# Fitting a nanobody to a molybdopterin synthase sulfur carrier

The molybdopterin synthase sulfur carrier subunit from Thermoplasmata presented a chemically mixed site. Aromatic and aliphatic side chains lay among polar and basic ones, next to a tail ending in two glycines. A binder had to cover the nonpolar surface without leaving charges or hydrogen-bonding groups stranded away from water.

Target sequence: MKVKLRFYSAHREIVGTREMEIEIEEKATIKDVMRKLIERYPGLRELENSTLYSLNHKYAKGDEELKDGDELAIFPPVEGG

Starting nanobody (VHH): EVQLVESGGGLVQPGGSLRLSCAASGRISSVYQMGWYRQAPGKGRELVAGINAVGEPIGYADSVKGRFTISRDNAKNTLYLQMNSLRPEDTAVYYCAFLILEEEDDDFEPKNYWGQGTLVTVSS

A model of the two together, with the target as the first chain:
């Protein structure tokens, strides 16, 4: 199944594009996708624990299962600290 | 436009308590994260406490753990910081911040909004 990814700020800088479409396995979660991205883009590893997700324009924790045609936004937290 | 207004700061004795509030107004779409930050004189701004969109605290600075509690009122888009057992080292301007995902040109953009700050002074 296919999902659309969007990247912002530090995540966009590391990945080198603001969006991409990826093919994923059935029942893959948001965190499964992030793990796959870290394999491709190791710089994302240090951002993993602070990364925020928006699944189809709604807050997501990262354990949600993805569906065909989903849009996932991936971005950093409030700056500071 | 979103505006954040902090309140509840003031002068308090060591060991005392204060409750800070942060009221959000304007057109508020999806809020993804909220937090309290503080800046002491001559120091950089530091994260004090954060909370996610579903009301779960996501972290506290080590210096405030066990003394401060972050919370929010989901219905009012209001953020709180309960500060107990205050110490002189807690003296700072306290700021709230909201991370909001706003619709812009058929896309969404994460935006950080900050309040103007409320002064907390802990002194005998």
């Amino acid at each position: 199944m296919k999902v659309k990814l969007r990247f912002y700020s530090a995540h966009r800088e590391i990945v080198g594009t603001r969006e991409m479409e990826i093919e994923i396995e059935e029942k893959a979660t948001i965190k499964d996708v992030m793990r796959k991205l870290i394999e491709r883009y190791p710089g994302l590893r240090e951002l993993e624990n602070s990364t925020l997700y928006s699944l189809n324009h709604k807050y997501a924790k990262g354990d949600e299962e993805l569906k065909d045609g989903d849009e996932l936004a991936i971005f950093p937290p409030v700056e500071g600290g | 436009e979103v505006q954040l207004v902090e309140s509840g700061g003031g002068l308090v004795q060591p060991g005392g308590s204060l409750r800070l509030s942060c009221a959000a107004s304007g057109r508020i779409s999806s809020v993804y994260q909220m937090g309290w930050y503080r800046q002491a004189p001559g120091k950089g701004r530091e994260l004090v406490a954060g909370i996610n969109a579903v009301g779960e605290p996501i972290g506290y600075a080590d210096s405030v753990k066990g003394r401060f509690t972050i919370s929010r009122d989901n219905a009012k888009n209001t953020l709180y910081l309960q500060m107990n057992s205050l110490r002189p080292e807690d003296t700072a301007v306290y700021y709230c911040a909201f991370l909001i995902l706003e619709e812009e040109d058929d896309d969404f953009e994460p935006k950080n909004y900050w309040g103007q700050g409320t002064l907390v002074t802990v002194s005998s």

Numbering is sequential along each chain and follows no antibody scheme. Nothing here was measured; every structure and outcome was predicted. Each design was made from the running best, initially the starting nanobody.

## Design 1: p.Ser29Asp and p.Gln33Glu

The p.Ser29Asp and p.Gln33Glu change in CDR1 was predicted to be neutral for binding. Binder position 29 had no stable contact before or after. Glu33, similar in shape to glutamine, still lay against target Leu52 and Pro77 and hydrogen-bonded to the Val78 backbone. Binder Tyr37 lost its own bond to that backbone and traded target Gly80 for Glu79. Neither edit was kept.

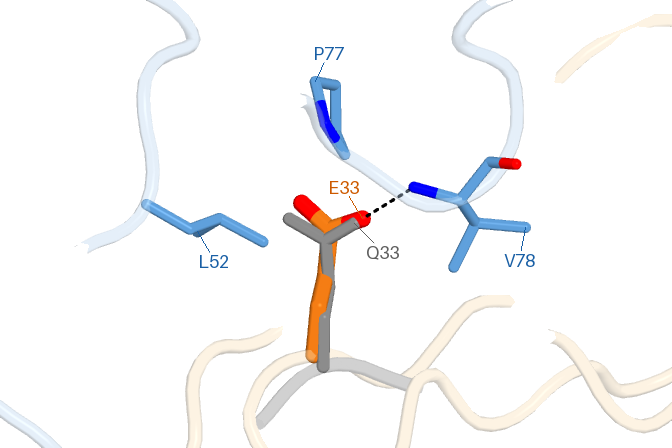
The p.Gln33Glu edit, with the old side chain gray, the new one orange, and target Leu52, Pro77 and Val78 blue. Throughout, dashed lines are the polar contacts of just the one model drawn; the text follows the consensus of the predictions, so the two can differ.

## Design 2: p.Asn52Glu

Under p.Asn52Glu, predicted binding was worse, and the edit was dropped. Asn52 in CDR2 had only grazed target Tyr59. The variant could not be placed reliably, so its contacts offered no explanation.

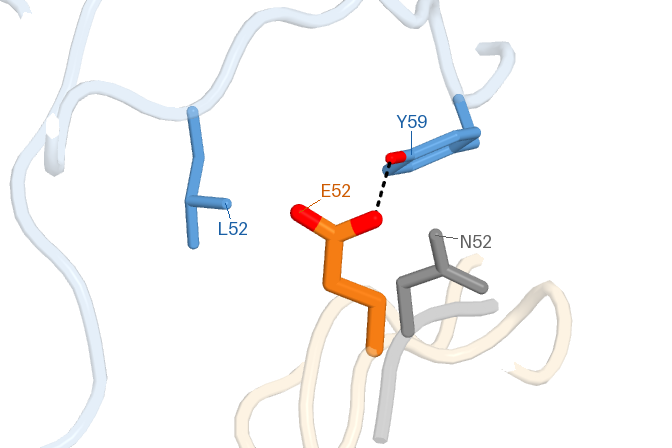
The p.Asn52Glu edit beside target Leu52 and Tyr59.

## Design 3: p.Asp107Glu and p.Phe108Leu

Against the target, the p.Asp107Glu and p.Phe108Leu variant was predicted to perform on par with the running best and was set aside. In CDR3, Asp107 had formed salt bridges with target Arg6 and Arg18 and a hydrogen bond to Tyr8, whereas glutamate merely brushed Arg6. Binder Leu108 preserved the backbone hydrogen bond to target Tyr8 and the packing against His57. The salt bridges may have been worth little, as is common where water competes.

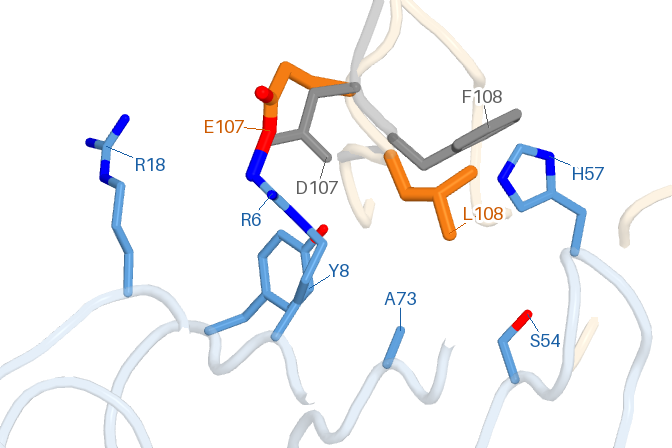
The p.Asp107Glu and p.Phe108Leu edits with target Arg6, Tyr8, Arg18 and His57.

## Design 4: p.Ala53Gly and p.Phe108Trp

The p.Ala53Gly and p.Phe108Trp change made no clear difference to computed binding and was not retained. Removing the alanine methyl in CDR2 nearly abolished that residue's contact with target Tyr59. Binder Trp108 kept the phenylalanine's contacts and, having an indole NH, added a hydrogen bond to target His57. A gain and a loss may have cancelled.

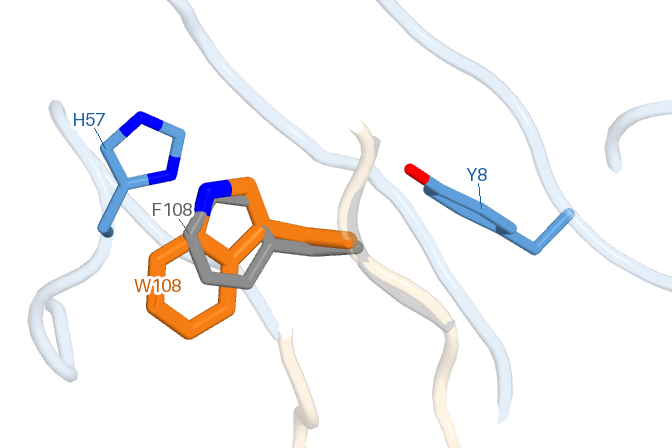
The p.Phe108Trp edit with target Tyr8 and His57.

## Design 5: p.Tyr32Lys

Under p.Tyr32Lys, modelled binding was far worse, with no dependable pose, and the edit was rejected. Tyr32 in CDR1 had nestled against target Ser54, Lys58, Tyr59 and Phe75, hydrogen-bonding to Ser54 and the His57 backbone. Lysine probably sacrificed the ring's broad packing while bringing a positive charge into a partly nonpolar site beside target Lys58.

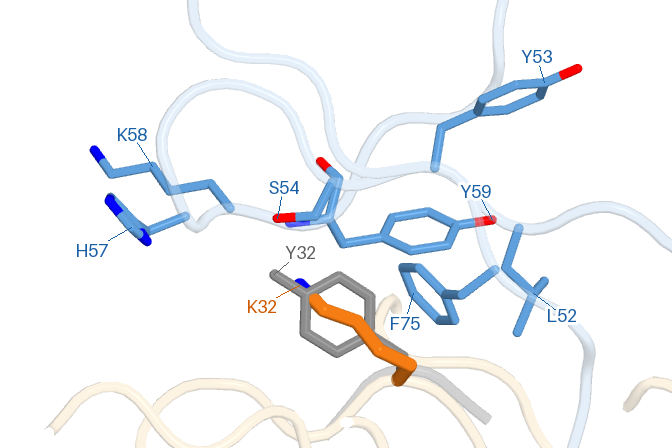
The p.Tyr32Lys edit among target Ser54, His57, Lys58, Tyr59 and Phe75.

## Design 6: p.Ser30Asp and p.Leu99Phe

The p.Ser30Asp and p.Leu99Phe variant was predicted to perform far worse than the running best and was discarded. Its placement was uncertain. Ser30 in CDR1 had only skimmed target His57, while Leu99 in CDR3 had fitted against target Leu52, Phe75, Pro77 and Val78. A rigid ring may have overfilled that hydrophobic patch, although the new aspartate could also have been responsible.

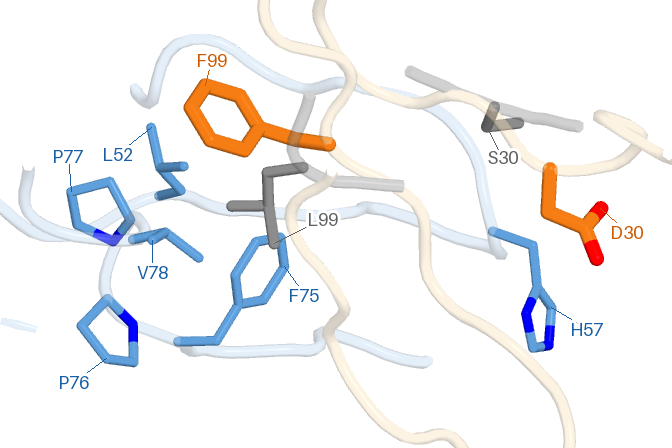
The p.Leu99Phe and p.Ser30Asp edits with target Leu52, His57, Phe75, Pro77 and Val78.

## Design 7: p.Phe98Leu, p.Phe108Trp and p.Pro110Leu

The combined p.Phe98Leu, p.Phe108Trp and p.Pro110Leu change helped predicted binding, and all three CDR3 edits entered the running best. Binder position 98 gave up a marginal contact with target Val78. Trp108 again added a hydrogen bond to target His57, and Leu110, like proline, rested on target Tyr8 and Phe75. Binder Leu101 now reached target Tyr8, and binder Ser30 bonded to the target His57 backbone. The loop may have settled more closely around Tyr8, but this design could not apportion the credit.

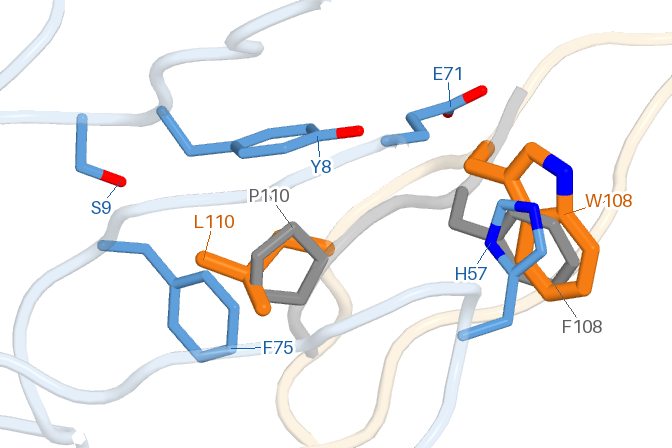
The p.Phe108Trp and p.Pro110Leu edits with target Tyr8, His57 and Phe75.

## Design 8: p.Tyr32Ile, p.Val54Asp and p.Leu101Met

Under p.Tyr32Ile, p.Val54Asp and p.Leu101Met, computed binding was essentially unaffected, and none was kept. Binder Ile32 held target Tyr59 and Phe75 and gained Leu52, but lost the tyrosine's hydrogen bonds and its packing against Tyr53, Ser54 and Lys58. Asp54 in CDR2 stayed on target Tyr59. Met101 in CDR3 extended beyond target Tyr8 to His57 and Phe75, possibly compensating for the missing ring.

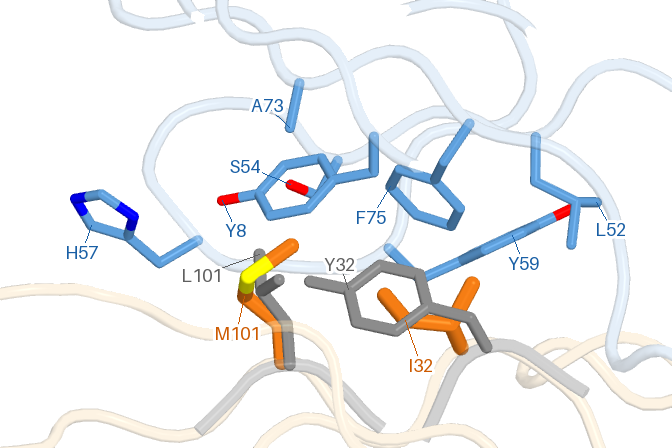
The p.Tyr32Ile and p.Leu101Met edits with target Tyr8, Leu52, His57, Tyr59 and Phe75.

## Design 9: p.Val54Asp and p.Leu110Pro

Against the target, the p.Val54Asp and p.Leu110Pro variant was expected to perform worse than the running best and was dropped. Both positions kept their target partners, Tyr59 for Asp54 and Tyr8 and Phe75 for Pro110. However, binder Leu101 left target Tyr8, suggesting that proline's constrained backbone altered CDR3. The aspartate's share was not separated here.

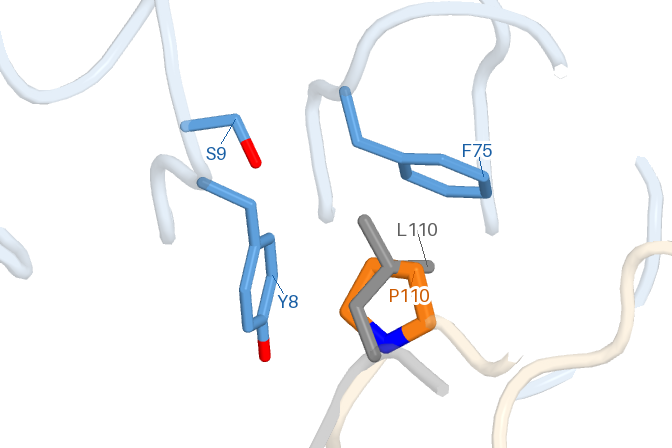
The p.Leu110Pro edit beside target Tyr8, Ser9 and Phe75.

## Design 10: p.Tyr32Ile and p.Asn52Glu

The p.Tyr32Ile and p.Asn52Glu change hurt predicted binding and was not adopted. Binder Ile32 again touched only target Leu52, Tyr59 and Phe75, this time without a methionine at binder position 101. Glu52 gained packing and a hydrogen bond with target Tyr59, yet that edit had been unfavorable alone. Either substitution could have caused the decline.

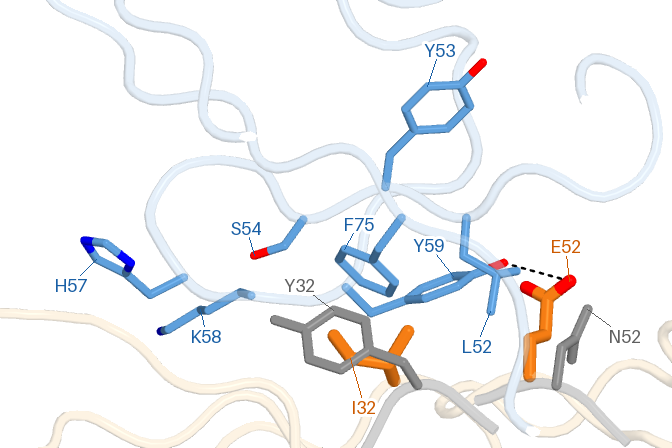
The p.Tyr32Ile and p.Asn52Glu edits with target Leu52, Ser54, Tyr59 and Phe75.

## Design 11: p.Tyr32Arg, p.Gln33Val and p.Leu110Phe

Under p.Tyr32Arg, p.Gln33Val and p.Leu110Phe, predicted binding was far worse, and all were abandoned. No trustworthy pose emerged. Arginine put a charge at binder position 32, as lysine had. Valine replaced a glutamine that engaged target Pro77 and Val78, and phenylalanine added bulk near target Tyr8 and Phe75. The charge was a plausible cause, but was not isolated.

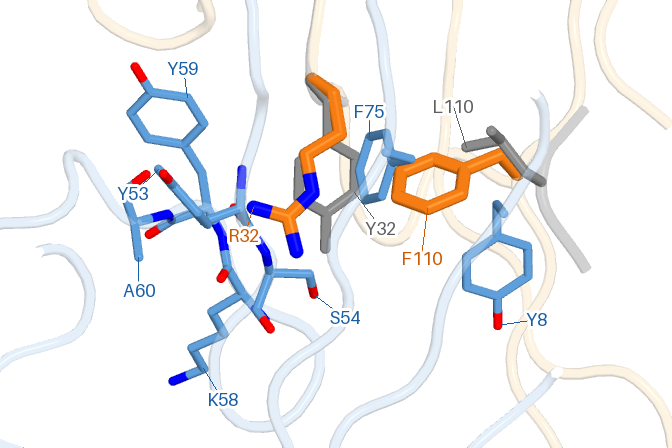
The p.Tyr32Arg and p.Leu110Phe edits, laid onto the earlier design's pose, with target Tyr8, Lys58, Tyr59 and Phe75.

## Design 12: p.Val54Asp

The p.Val54Asp variant was computed to perform on par with the running best and was not carried forward. Binder Asp54 retained valine's contact with target Tyr59 and added a salt bridge to Lys61, whose benefit may have been offset by the cost of shedding water. This neutrality pointed to proline as the liability in design 9.

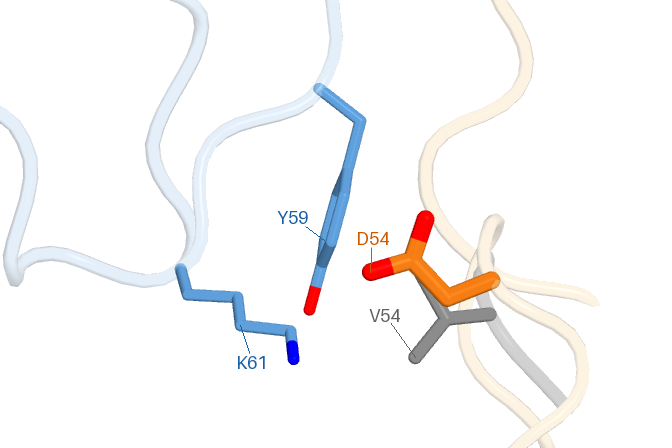
The p.Val54Asp edit with target Tyr59 and Lys61.

## Design 13: p.Tyr32Trp, p.Trp108Thr and p.Glu109Leu

The p.Tyr32Trp, p.Trp108Thr and p.Glu109Leu change severely hurt modelled binding and was rejected. The pose was unresolved. Tryptophan may have been too large for binder position 32, and threonine too short to replace the indole against target His57. Glu109 in CDR3 had scarcely met target Tyr8, though its replacement could also have mattered.

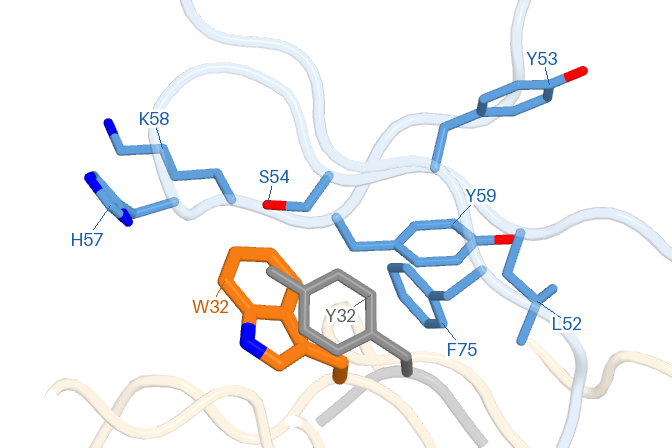
The p.Tyr32Trp edit among target Tyr53, Ser54, Lys58, Tyr59 and Phe75.

## Design 14: p.Ser30Asn

Under p.Ser30Asn, predicted binding was better, and the edit joined the running best. Binder Ser30 had hydrogen-bonded to the target His57 backbone, whereas asparagine made only glancing contact with that residue in this model. The contacts did not explain the gain.

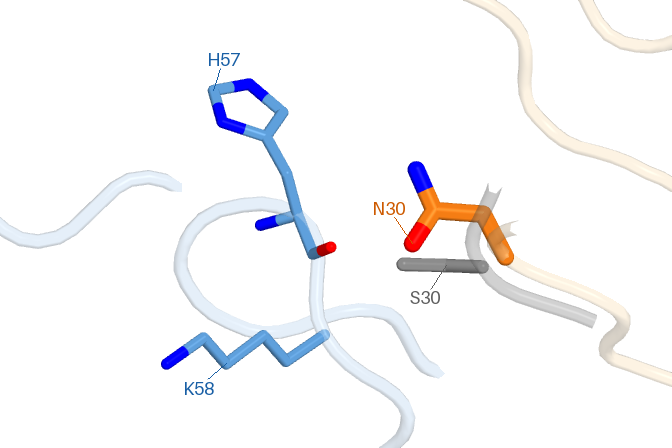
The p.Ser30Asn edit beside target His57 and Lys58.

## Design 15: p.Leu110Pro

Against the target, the p.Leu110Pro variant was predicted to perform far worse than the running best, so leucine stayed. Proline still touched target Tyr8 and Phe75, but binder Leu101 again lost target Tyr8, and binder Gln33 stopped packing against target Val78. This lone reversion showed that Leu110 mattered, probably in part by letting other binder residues seat well.

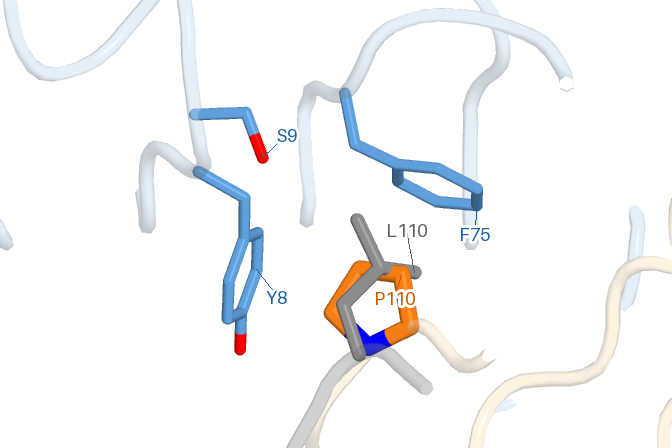
The p.Leu110Pro edit with target Tyr8, Ser9 and Phe75.

## Design 16: p.Tyr32Phe and p.Asn112Ser

The p.Tyr32Phe and p.Asn112Ser change helped computed binding, and both edits passed into the running best. Binder Phe32 lost the hydrogen bond to target Ser54 but kept the ring's packing against Tyr53, Ser54, Lys58, Tyr59 and Phe75. Ser112 in CDR3 lay against target Val78, as asparagine had. The tyrosine hydroxyl appeared dispensable, although either edit could have supplied the gain.

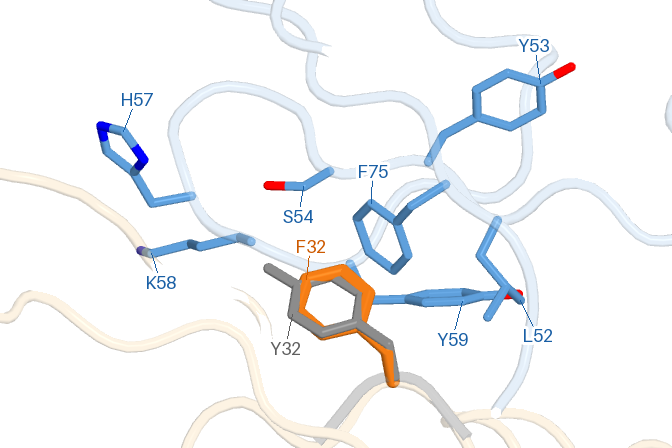
The p.Tyr32Phe edit among target Tyr53, Ser54, Lys58, Tyr59 and Phe75.

## Design 17: p.Phe32Ser, p.Leu98Asp and p.Asp107Ser

Under p.Phe32Ser, p.Leu98Asp and p.Asp107Ser, expected binding was far worse, and none was retained. The complex could not be modelled with confidence. The binder lost its ring at position 32 and the carboxylate that had paired with target Arg6, while position 98, previously just touching target Val78, became charged. Losing the ring was a likely contributor.

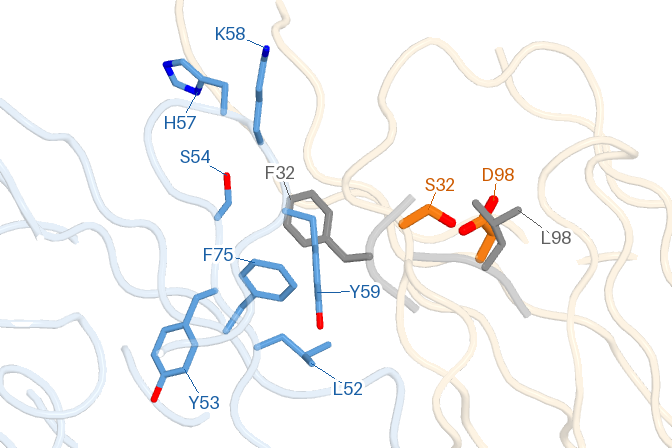
The p.Phe32Ser and p.Leu98Asp edits with target Tyr53, Ser54, Lys58, Tyr59 and Phe75.

## Design 18: p.Phe32Val

The p.Phe32Val variant was predicted to fall far below the running best, so phenylalanine remained. Binder Val32 reached target Tyr59 and Phe75 but no longer Tyr53, Ser54 or Lys58, and binder Ile58 lost target Pro77. A new salt bridge from binder Glu56 to target Lys61 did not compensate. Hydrophobicity without enough reach seemed insufficient.

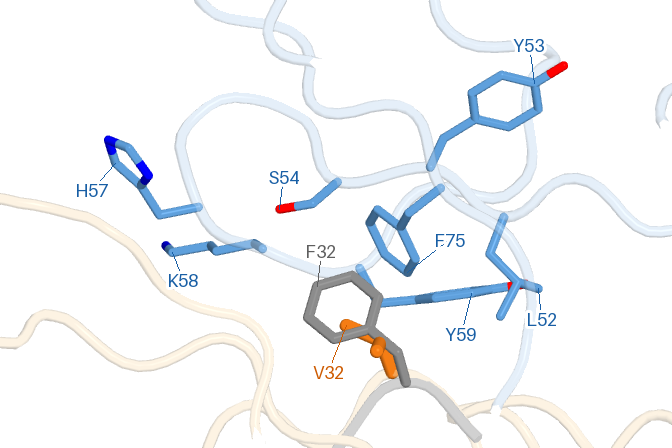
The p.Phe32Val edit among target Tyr53, Ser54, Lys58, Tyr59 and Phe75.

## The resulting nanobody and the target's preferences

Design 16 was the overall best and was predicted to bind far better than the start. It carried p.Ser30Asn, p.Tyr32Phe, p.Phe98Leu, p.Phe108Trp, p.Pro110Leu and p.Asn112Ser, and its interface was modelled with confidence.

Final sequence: EVQLVESGGGLVQPGGSLRLSCAASGRISNVFQMGWYRQAPGKGRELVAGINAVGEPIGYADSVKGRFTISRDNAKNTLYLQMNSLRPEDTAVYYCALLILEEEDDDWELKSYWGQGTLVTVSS

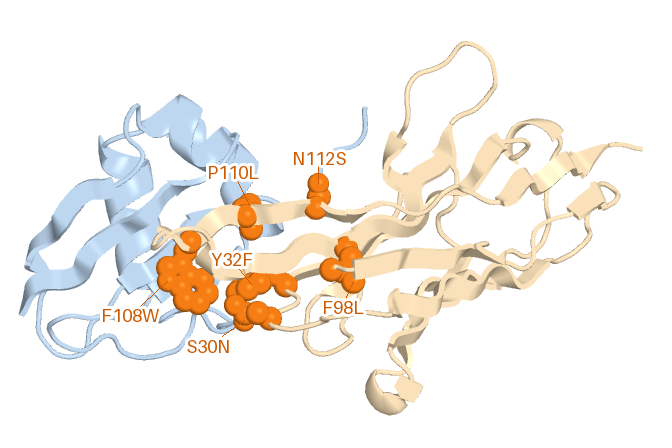
The final complex, with the target pale blue, the binder pale orange and side chains that differ from the start as orange spheres.

The predictions favored a phenylalanine-sized ring at binder position 32, spanning target Tyr53, Ser54, Lys58, Tyr59 and Phe75. They also favored leucine at binder position 110, on target Tyr8 and Phe75, with aliphatic residues at 99 and 101 covering neighboring surface. Binder Trp108 and Asn30 both hydrogen-bonded to target His57 in the final model, though only the asparagine's benefit was isolated. Binder Gln33 and Ser112, with framework Tyr37, Arg45 and Trp114, held the target's tail.

The predictions disfavored lysine or valine at binder position 32, proline at 110 and glutamate at 52. Arginine, serine or tryptophan at 32 and phenylalanine at 99 were suspect, having fared badly alongside other edits, while isoleucine at 32 was tolerated in only one combination. Gaining or losing salt bridges appeared to matter little. Overall, the models favored closely fitted nonpolar side chains over added charge.